The target is the bacterial transcriptional regulator MraZ: MTPVSTNGQIFYNSLYRHGVDDKRRVQIPAKWRPESGEIQFTLIIWPRGGQRDACLLALPPEQWAALVEKLKAMPLADPKAEALRRLVGTKSDQVALDKVGRICIPESMAKAAAIDREAVLVGLVDRFQIWNPERYDSVSTFDEQLTTEAFQLI

The starting design is an 89-residue minibinder: SGVLTEDERLFVESYARVRRQVRRYRRAREKGEDASREEIEEFSEEAEALLLHAFFALVFAKSEEAWRAGARLLDEAEELLRYFRRRRQ

The predicted pose of the binder on its target:
Amino acid sequence: MTPVSTNGQIFYNSLYRHGVDDKRRVQIPAKWRPESGEIQFTLIIWPRGGQRDACLLALPPEQWAALVEKLKAMPLADPKAEALRRLVGTKSDQVALDKVGRICIPESMAKAAAIDREAVLVGLVDRFQIWNPERYDSVSTFDEQLTTEAFQLI
Amino acid sequence: SGVLTEDERLFVESYARVRRQVRRYRRAREKGEDASREEIEEFSEEAEALLLHAFFALVFAKSEEAWRAGARLLDEAEELLRYFRRRRQ
């Protein structure tokens, strides 16, 4: 008997490298897809400083909902609220899984993240990222160099 | 906290970088060397990135220490963004 009684939580573990086709479609690993095959991710252009370091952050529905609820709870007069609404709204888009388990990356987001023929899908347990391969390697090395300075802020 | 979440680590790294850039910008201005329009826009984008990172740290904080760190960082990022918004007008 195949067990079907789980709470439905998906864990985005591991790292995958997949090709990106000429229509900007990329395969989502089977372990990251619900059994129904139906899910909508929110992609966000995720900066790490300058545009050259940006990746795409992929939020499953529950994380997007948490972010929206917090944003809606901010007072309308708070200048941070307007800035965040604009940033989150203009730098995001929603993408649905197709029947064969792929998503289509919007053209502007693929340009921002420099995603062309190949992508690195990086699991962060409760979300994932989509990277240009060369950027991913460079950012990991650069982040290690900043660790000492970061501890000064604690 | 002696342990940083991934969101906190990313924010702290970005914050350190932006602070260095702001110091360099201020020193250049004291010497009469104006930042270009492109440089001001770059600083503004860095401040916006900080705001977004701080917000994520706050939303997904799992401890009171992480929540307080996220709230502090959000205030810092907004202050920087306001500074550069004045410069863009």
């Amino acid at each position: 008997m195949t067990p079907v009684s789980t709470n439905g939580q998906i864990f985005y573990n591991s790292l995958y490298r997949h090709g990106v086709d000429d229509k900007r479609r990329v395969q989502i690993p089977a372990k990251w897809r619900p059994e129904s095959g139906e899910i909508q991710f929110t992609l966000i252009i995720w900066p790490r400083g300058g545009q050259r370091d940006a990746c795409l952050l992929a939020l499953p529905p529950e994380q997007w909902a948490a972010l929206v609820e917090k944003l809606k709870a901010m007072p309308l007069a708070d200048p941070k609220a307007e800035a965040l609404r604009r940033l989150v709204g203009t730098k995001s888009d929603q993408v649905a899984l197709d029947k064969v388990g792929r998503i289509c990356i919007p053209e502007s987001m693929a340009k921002a993240a420099a995603i062309d023929r190949e992508a690195v899908l990086v699991g962060l347990v409760d979300r994932f990222q989509i990277w240009n391969p060369e950027r991913y390697d460079s950012v990991s090395t650069f982040d290690e160099q900043l660790t000492t300075e970061a501890f000064q802020l604690i | 906290s002696g342990v940083l979440t991934e969101d906190e680590r990313l924010f702290v790294e970005s914050y350190a970088r932006v602070r260095r850039q702001v110091r360099r910008y201020r020193r250049a201005r004291e010497k009469g060397e104006d930042a270009s329009r492109e440089e001001i826009e770059e600083f503004s984008e860095e401040a916006e990135a900080l705001l977004l990172h701080a917000f994520f740290a706050l939303v997904f904080a799992k401890s009171e220490e992480a929540w307080r760190a996220g709230a502090r960082l959000l205030d810092e990022a907004e202050e920087l963004l306001r500074y550069f918004r004045r410069r863009r007008q």

The binder's second helix lies across a hydrophobic patch of MraZ that includes Trp46, Leu57, Leu59, Leu67, Leu84 and Leu87. Its first helix meets the target's Arg48 loop and C-terminal end, and its third reaches target Lys80.

All structures and binding outcomes here are computed predictions, not measurements. Each design is compared with the reference, the best so far, and its mutations carry forward only if it does better.

## Design 1: L4M and E13R

Q: Is the L4M, E13R variant going to bind MraZ worse?

A: No, it is predicted to bind about equally. In the binder's first helix, Arg13 replaces Glu13's salt bridge to target Arg48 with a like-charge pairing. In its opening loop, Met4 rests against target Phe151 and Ile154, where Leu4 only grazed Ile154. The effects may cancel, or both may be small.

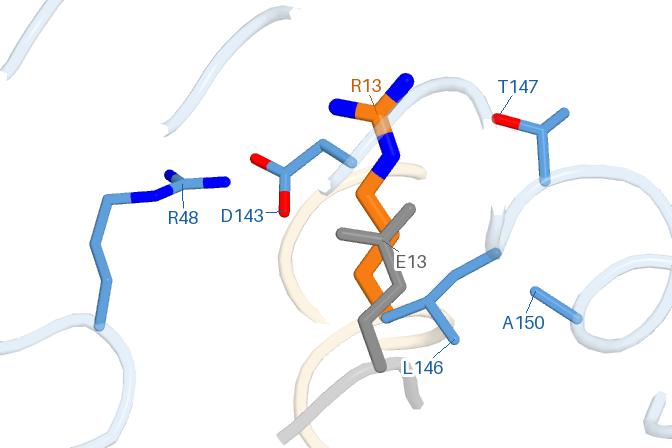
E13R near target Arg48, Asp143 and Leu146, with the old side chain gray, the new one orange and target residues blue. These views use one predicted model apiece and draw its polar contacts as dashes; the text counts only contacts that most of the models share.

## Design 2: Y15W and L52V

Q: With Y15W and L52V, does the binder become less sticky?

A: Yes, far less sticky in the prediction. In the reference, binder Tyr15 leans on target Leu153, and Leu52, in the second helix, on target Trp46. The variant cannot be placed reliably, so its contacts are unknown. Valine may be too short, or tryptophan too bulky.

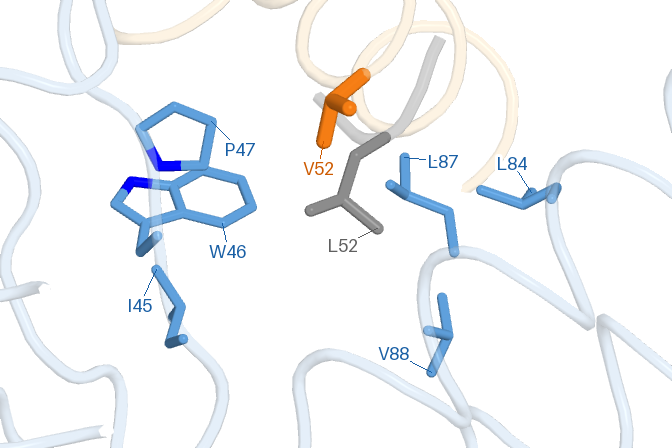
L52V among target Trp46, Pro47, Leu84 and Leu87.

## Design 3: E13H and F56M

Q: Is E13H with F56M a gain or a loss for binding?

A: A predicted loss. Binder Phe56 nestles among target Ile44, Trp46, Leu57, Leu59 and Leu67, while Met56 keeps only Trp46 and Leu67, suggesting that the ring fills this hollow better. Binder His13 also trades the salt bridge to target Arg48 for contact with Phe142, so either mutation could contribute.

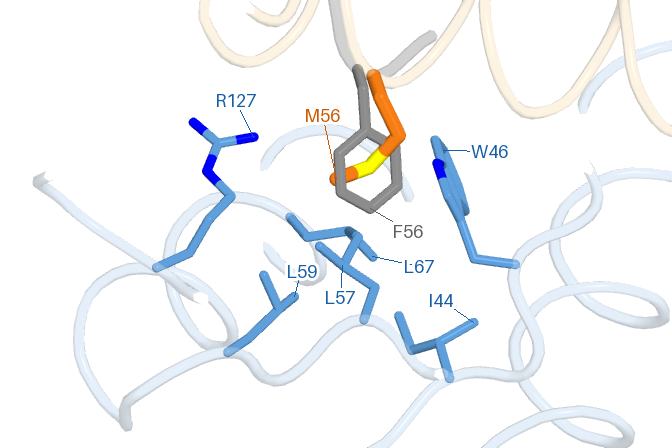
F56M beside target Ile44, Trp46, Leu57, Leu59 and Leu67.

## Design 4: R9Y and A16R

Q: Would R9Y and A16R tighten or loosen the grip?

A: Likely neither, as modelled. In the binder's first helix, Tyr9 removes a positive charge near target Arg48 but only brushes Thr147 and Ala150, and Arg16 finds no lasting partner. Any relief from repulsion may be offset by binder Asp7 losing its salt bridge to target Arg127.

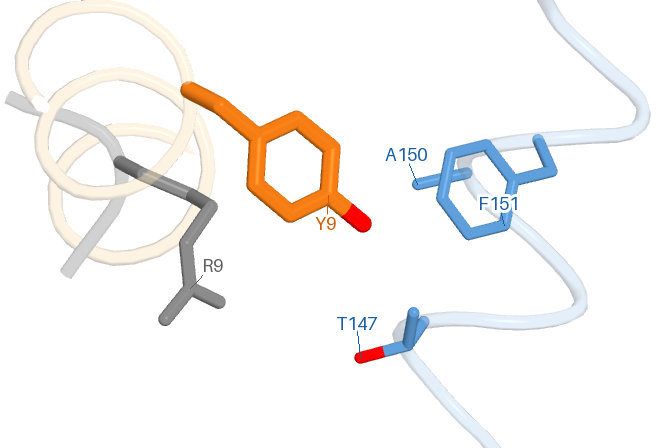
R9Y near target Thr147, Ala150 and Phe151, with the old binder overlaid on the new pose.

## Design 5: E13A and R72L

Q: Will the E13A, R72L variant bind worse?

A: No, computed binding is about the same. Binder Ala13 touches target Asp143, giving up both glutamate's attraction to Arg48 and its repulsion from Asp143, plausibly an even trade. In the binder's third helix, Arg72 hardly reached the target, and Leu72 makes no stable contact.

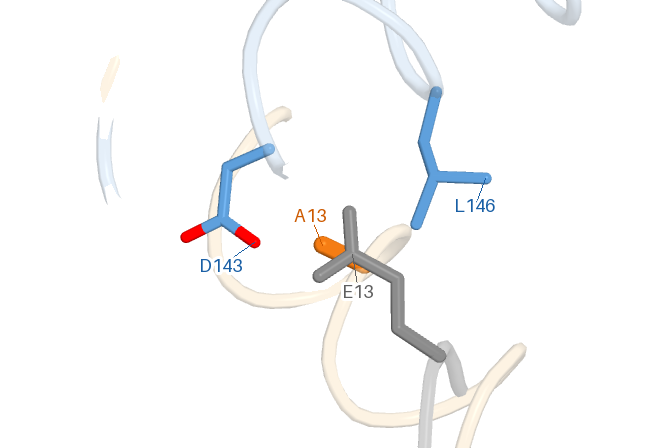
E13A near target Asp143 and Leu146, with the old binder overlaid on the new pose.

## Design 6: L10F and L52E

Q: Do L10F and L52E make the binder less sticky?

A: Yes, predicted binding falls sharply, and no dependable bound arrangement emerges. Binder Leu10 only skimmed target Trp46 and Arg48, while Leu52 sat against Trp46. Burying a charge at position 52 is probably costly, although the larger Phe10 could also interfere.

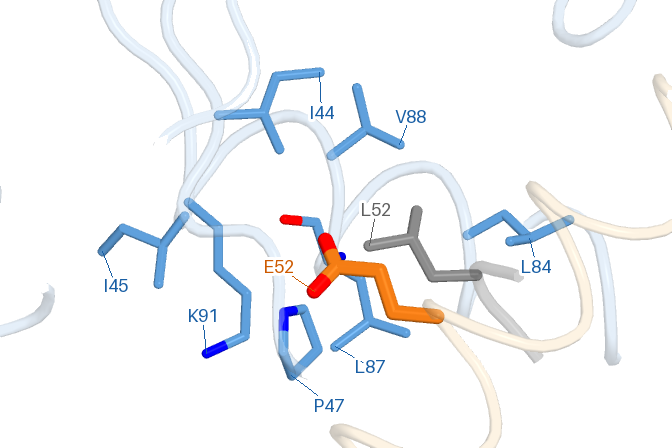
L52E near target Pro47, Leu84, Leu87 and Lys91, with the variant overlaid on the earlier pose.

## Design 7: H53R and W67Y

Q: Do H53R and W67Y add up to a gain or a loss?

A: Seemingly neither; the prediction is a wash. Like histidine, binder Arg53 lies against target Trp46 and hydrogen bonds to the Pro47 backbone, which may explain the tolerance. Neither ring at binder position 67 steadily engages MraZ. The first helix loses salt bridges to target Arg48 and Arg127, with no evident net cost.

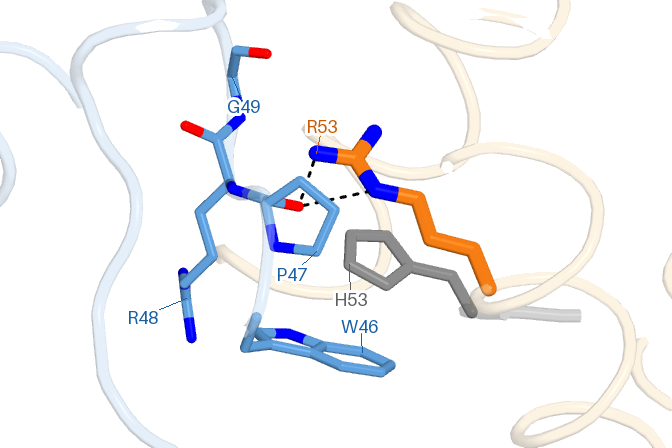
H53R beside target Trp46, Pro47, Arg48 and Gly49.

## Design 8: L52H and L74I

Q: Would L52H and L74I tighten or loosen the hold on MraZ?

A: Loosen it greatly, by the prediction, leaving no trustworthy complex to inspect. A polar histidine may suit target Trp46's greasy surroundings less well than binder Leu52 does. But binder Leu74, which touched target Lys80, changes too, and isoleucine could unsettle the third helix.

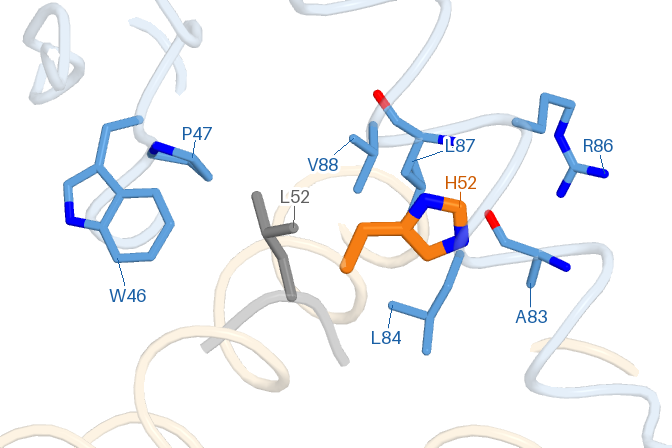
L52H near target Trp46, Pro47, Leu84 and Leu87, with the variant overlaid on the earlier pose.

## Design 9: L51V and D75G

Q: Is the L51V, D75G variant going to bind worse?

A: Yes, it is expected to bind far worse. Binder Val51 still reaches target Leu84 and Leu87 but loses leucine's contact with Ala83. Binder Gly75 gives up the salt bridge to target Lys80 and may destabilize its helix. Thinner packing and the missing charge could both matter.

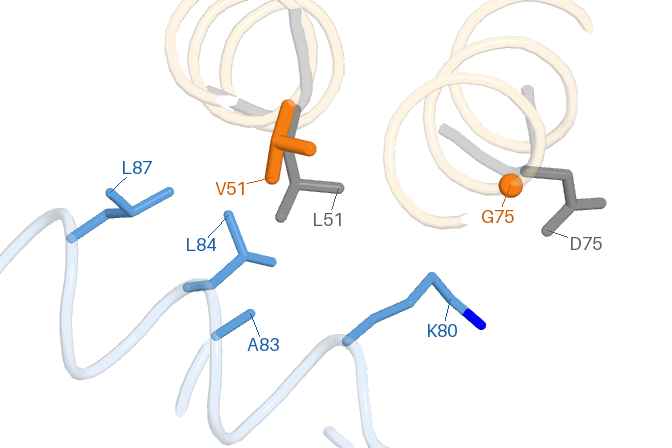
L51V and D75G with target Lys80, Ala83, Leu84 and Leu87.

## Design 10: A49N and A71S

Q: Is A49N with A71S a gain or a loss?

A: A predicted gain, and this design becomes the reference. Binder Asn49 rests on target Pro47 as alanine did, and Ser71 makes a faint new contact with target Lys80. Elsewhere, binder Trp67 now reaches target Met74, and binder Glu13 reaches target Phe142, while some contacts with the Arg48 loop disappear. The binder may settle differently, but the local contacts do not explain the gain.

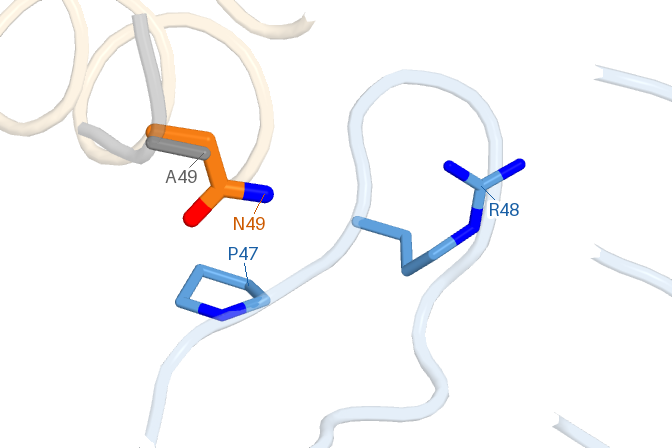
A49N beside target Pro47 and Arg48.

## Design 11: V12I and D75S

Q: Would V12I and D75S tighten or loosen the grip?

A: Loosen it, as computed. Binder Ile12 keeps valine's contact with target Ala150 and exchanges Leu146 for Ile154. Binder Ser75 escapes a like charge, target Asp78, but forfeits the Lys80 salt bridge, and binder Trp67 leaves target Met74. Alongside design 9, this suggests that Asp75 is useful, though neither design changes it alone.

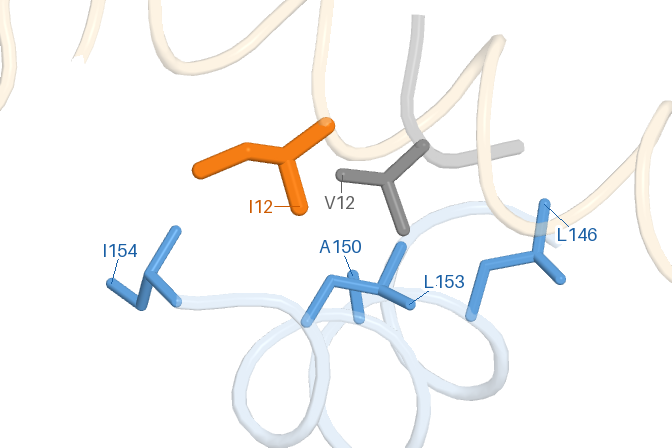
V12I among target Leu146, Ala150, Leu153 and Ile154.

## Design 12: L10E and E78K

Q: Will the L10E, E78K variant bind worse?

A: No, it is predicted to bind better, and both mutations join the reference. Where binder Leu10 simply leaned on target Trp46, Glu10 hydrogen bonds to it and forms a salt bridge with Arg48. A carboxylate suits both an indole NH and a positive neighbor. Binder Lys78 drops glutamate's contacts with target Pro79 and Lys80. The new polar bonds are a plausible cause, but the two mutations are not tested separately.

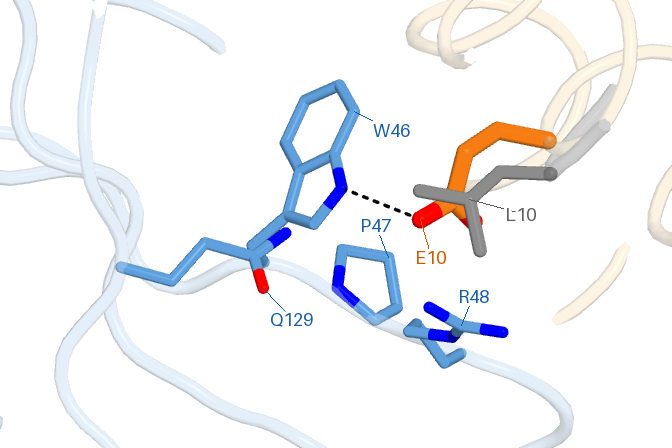
L10E with target Trp46, Pro47, Arg48 and Gln129.

## Design 13: E8T and F56R

Q: With E8T and F56R, does the binder become less sticky?

A: Yes, much less sticky as modelled, with no convincing placement on MraZ. Binder Glu8 only grazed target Ile154, whereas Phe56 sat among target Trp46, Leu57, Leu59 and Leu67. Forcing a charge into that oily hollow is the likelier problem.

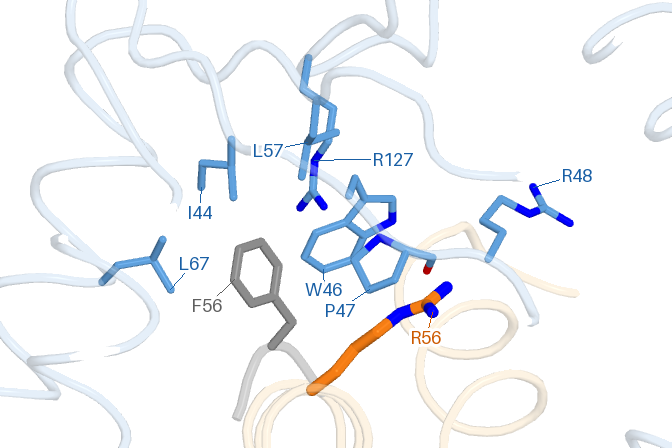
F56R near target Trp46, Leu57, Leu67 and Arg127, with the variant overlaid on the earlier pose.

## Design 14: E10Q and L52N

Q: Are E10Q and L52N a gain or a loss?

A: A large predicted loss, and the bound structure is too uncertain to read. Neutral Gln10 cannot keep the binder's salt bridge to target Arg48, and Asn52 puts a polar amide where leucine met target Trp46 and Pro47. Both could hurt.

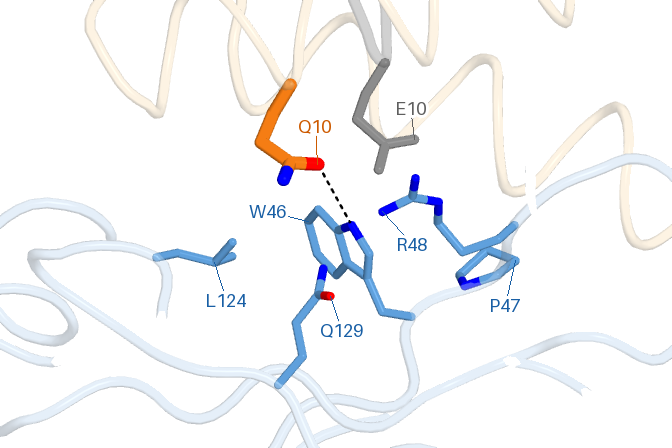
E10Q near target Trp46, Arg48 and Gln129.

## Design 15: E10L and F55E

Q: Would E10L and F55E tighten or loosen the grip?

A: Loosen it considerably, the prediction says. Binder Phe55 spans target Leu67, Lys70, Leu71 and Leu84, while Glu55 retains only Leu84, probably because a charge fits this nonpolar surface poorly. Binder Leu10 still touches target Trp46 and Arg48, but without the hydrogen bond or salt bridge, which may add to the loss.

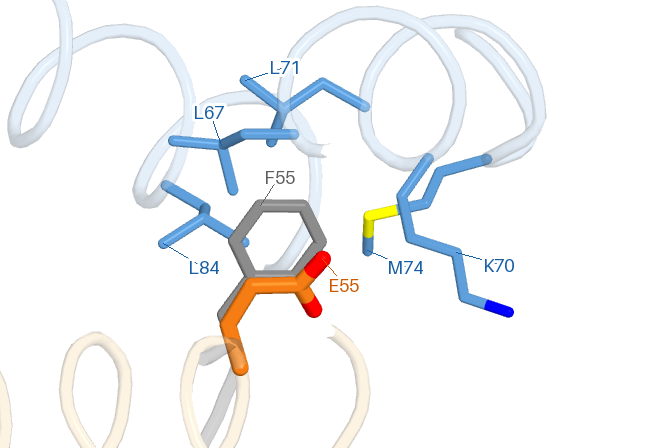
F55E among target Leu67, Lys70, Leu71, Met74 and Leu84.

## The final design

Design 12 is the overall best. It carries L10E, A49N, A71S and E78K, and is predicted to bind far better than the start, with a confidently modelled interface: SGVLTEDEREFVESYARVRRQVRRYRRAREKGEDASREEIEEFSEEAENLLLHAFFALVFAKSEEAWRAGSRLLDEAKELLRYFRRRRQ

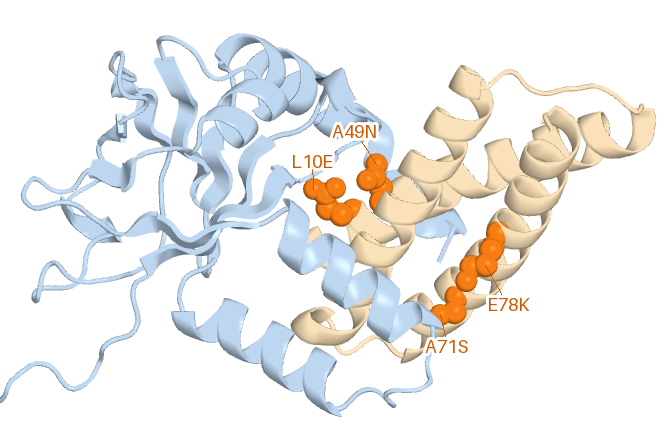
The final complex, with MraZ pale blue, the binder pale orange and side chains that differ from the start as orange spheres.

## What MraZ wants from a binder

The predictions favor a hydrophobic face on the binder's second helix: Leu51 against target Ala83 and Leu84, Leu52 against target Trp46 and Pro47, and the rings of Phe55 and Phe56 around target Leu67. Binder position 53 appears to accept histidine or arginine, either of which hydrogen bonds to the target's Pro47 backbone.

Around that core, they favor well-placed acids: binder Glu10 facing target Trp46 and Arg48, and binder Asp75 facing target Lys80. The binder's Asn49 and Ser71 are favored as a pair, while its positions 9, 16 and 72 seem permissive.

Because mutations come in pairs, each single-position lesson is an inference. The clearest is to avoid making the core smaller, polar or charged: every design that alters binder Leu51, Leu52, Phe55 or Phe56 is predicted to bind worse.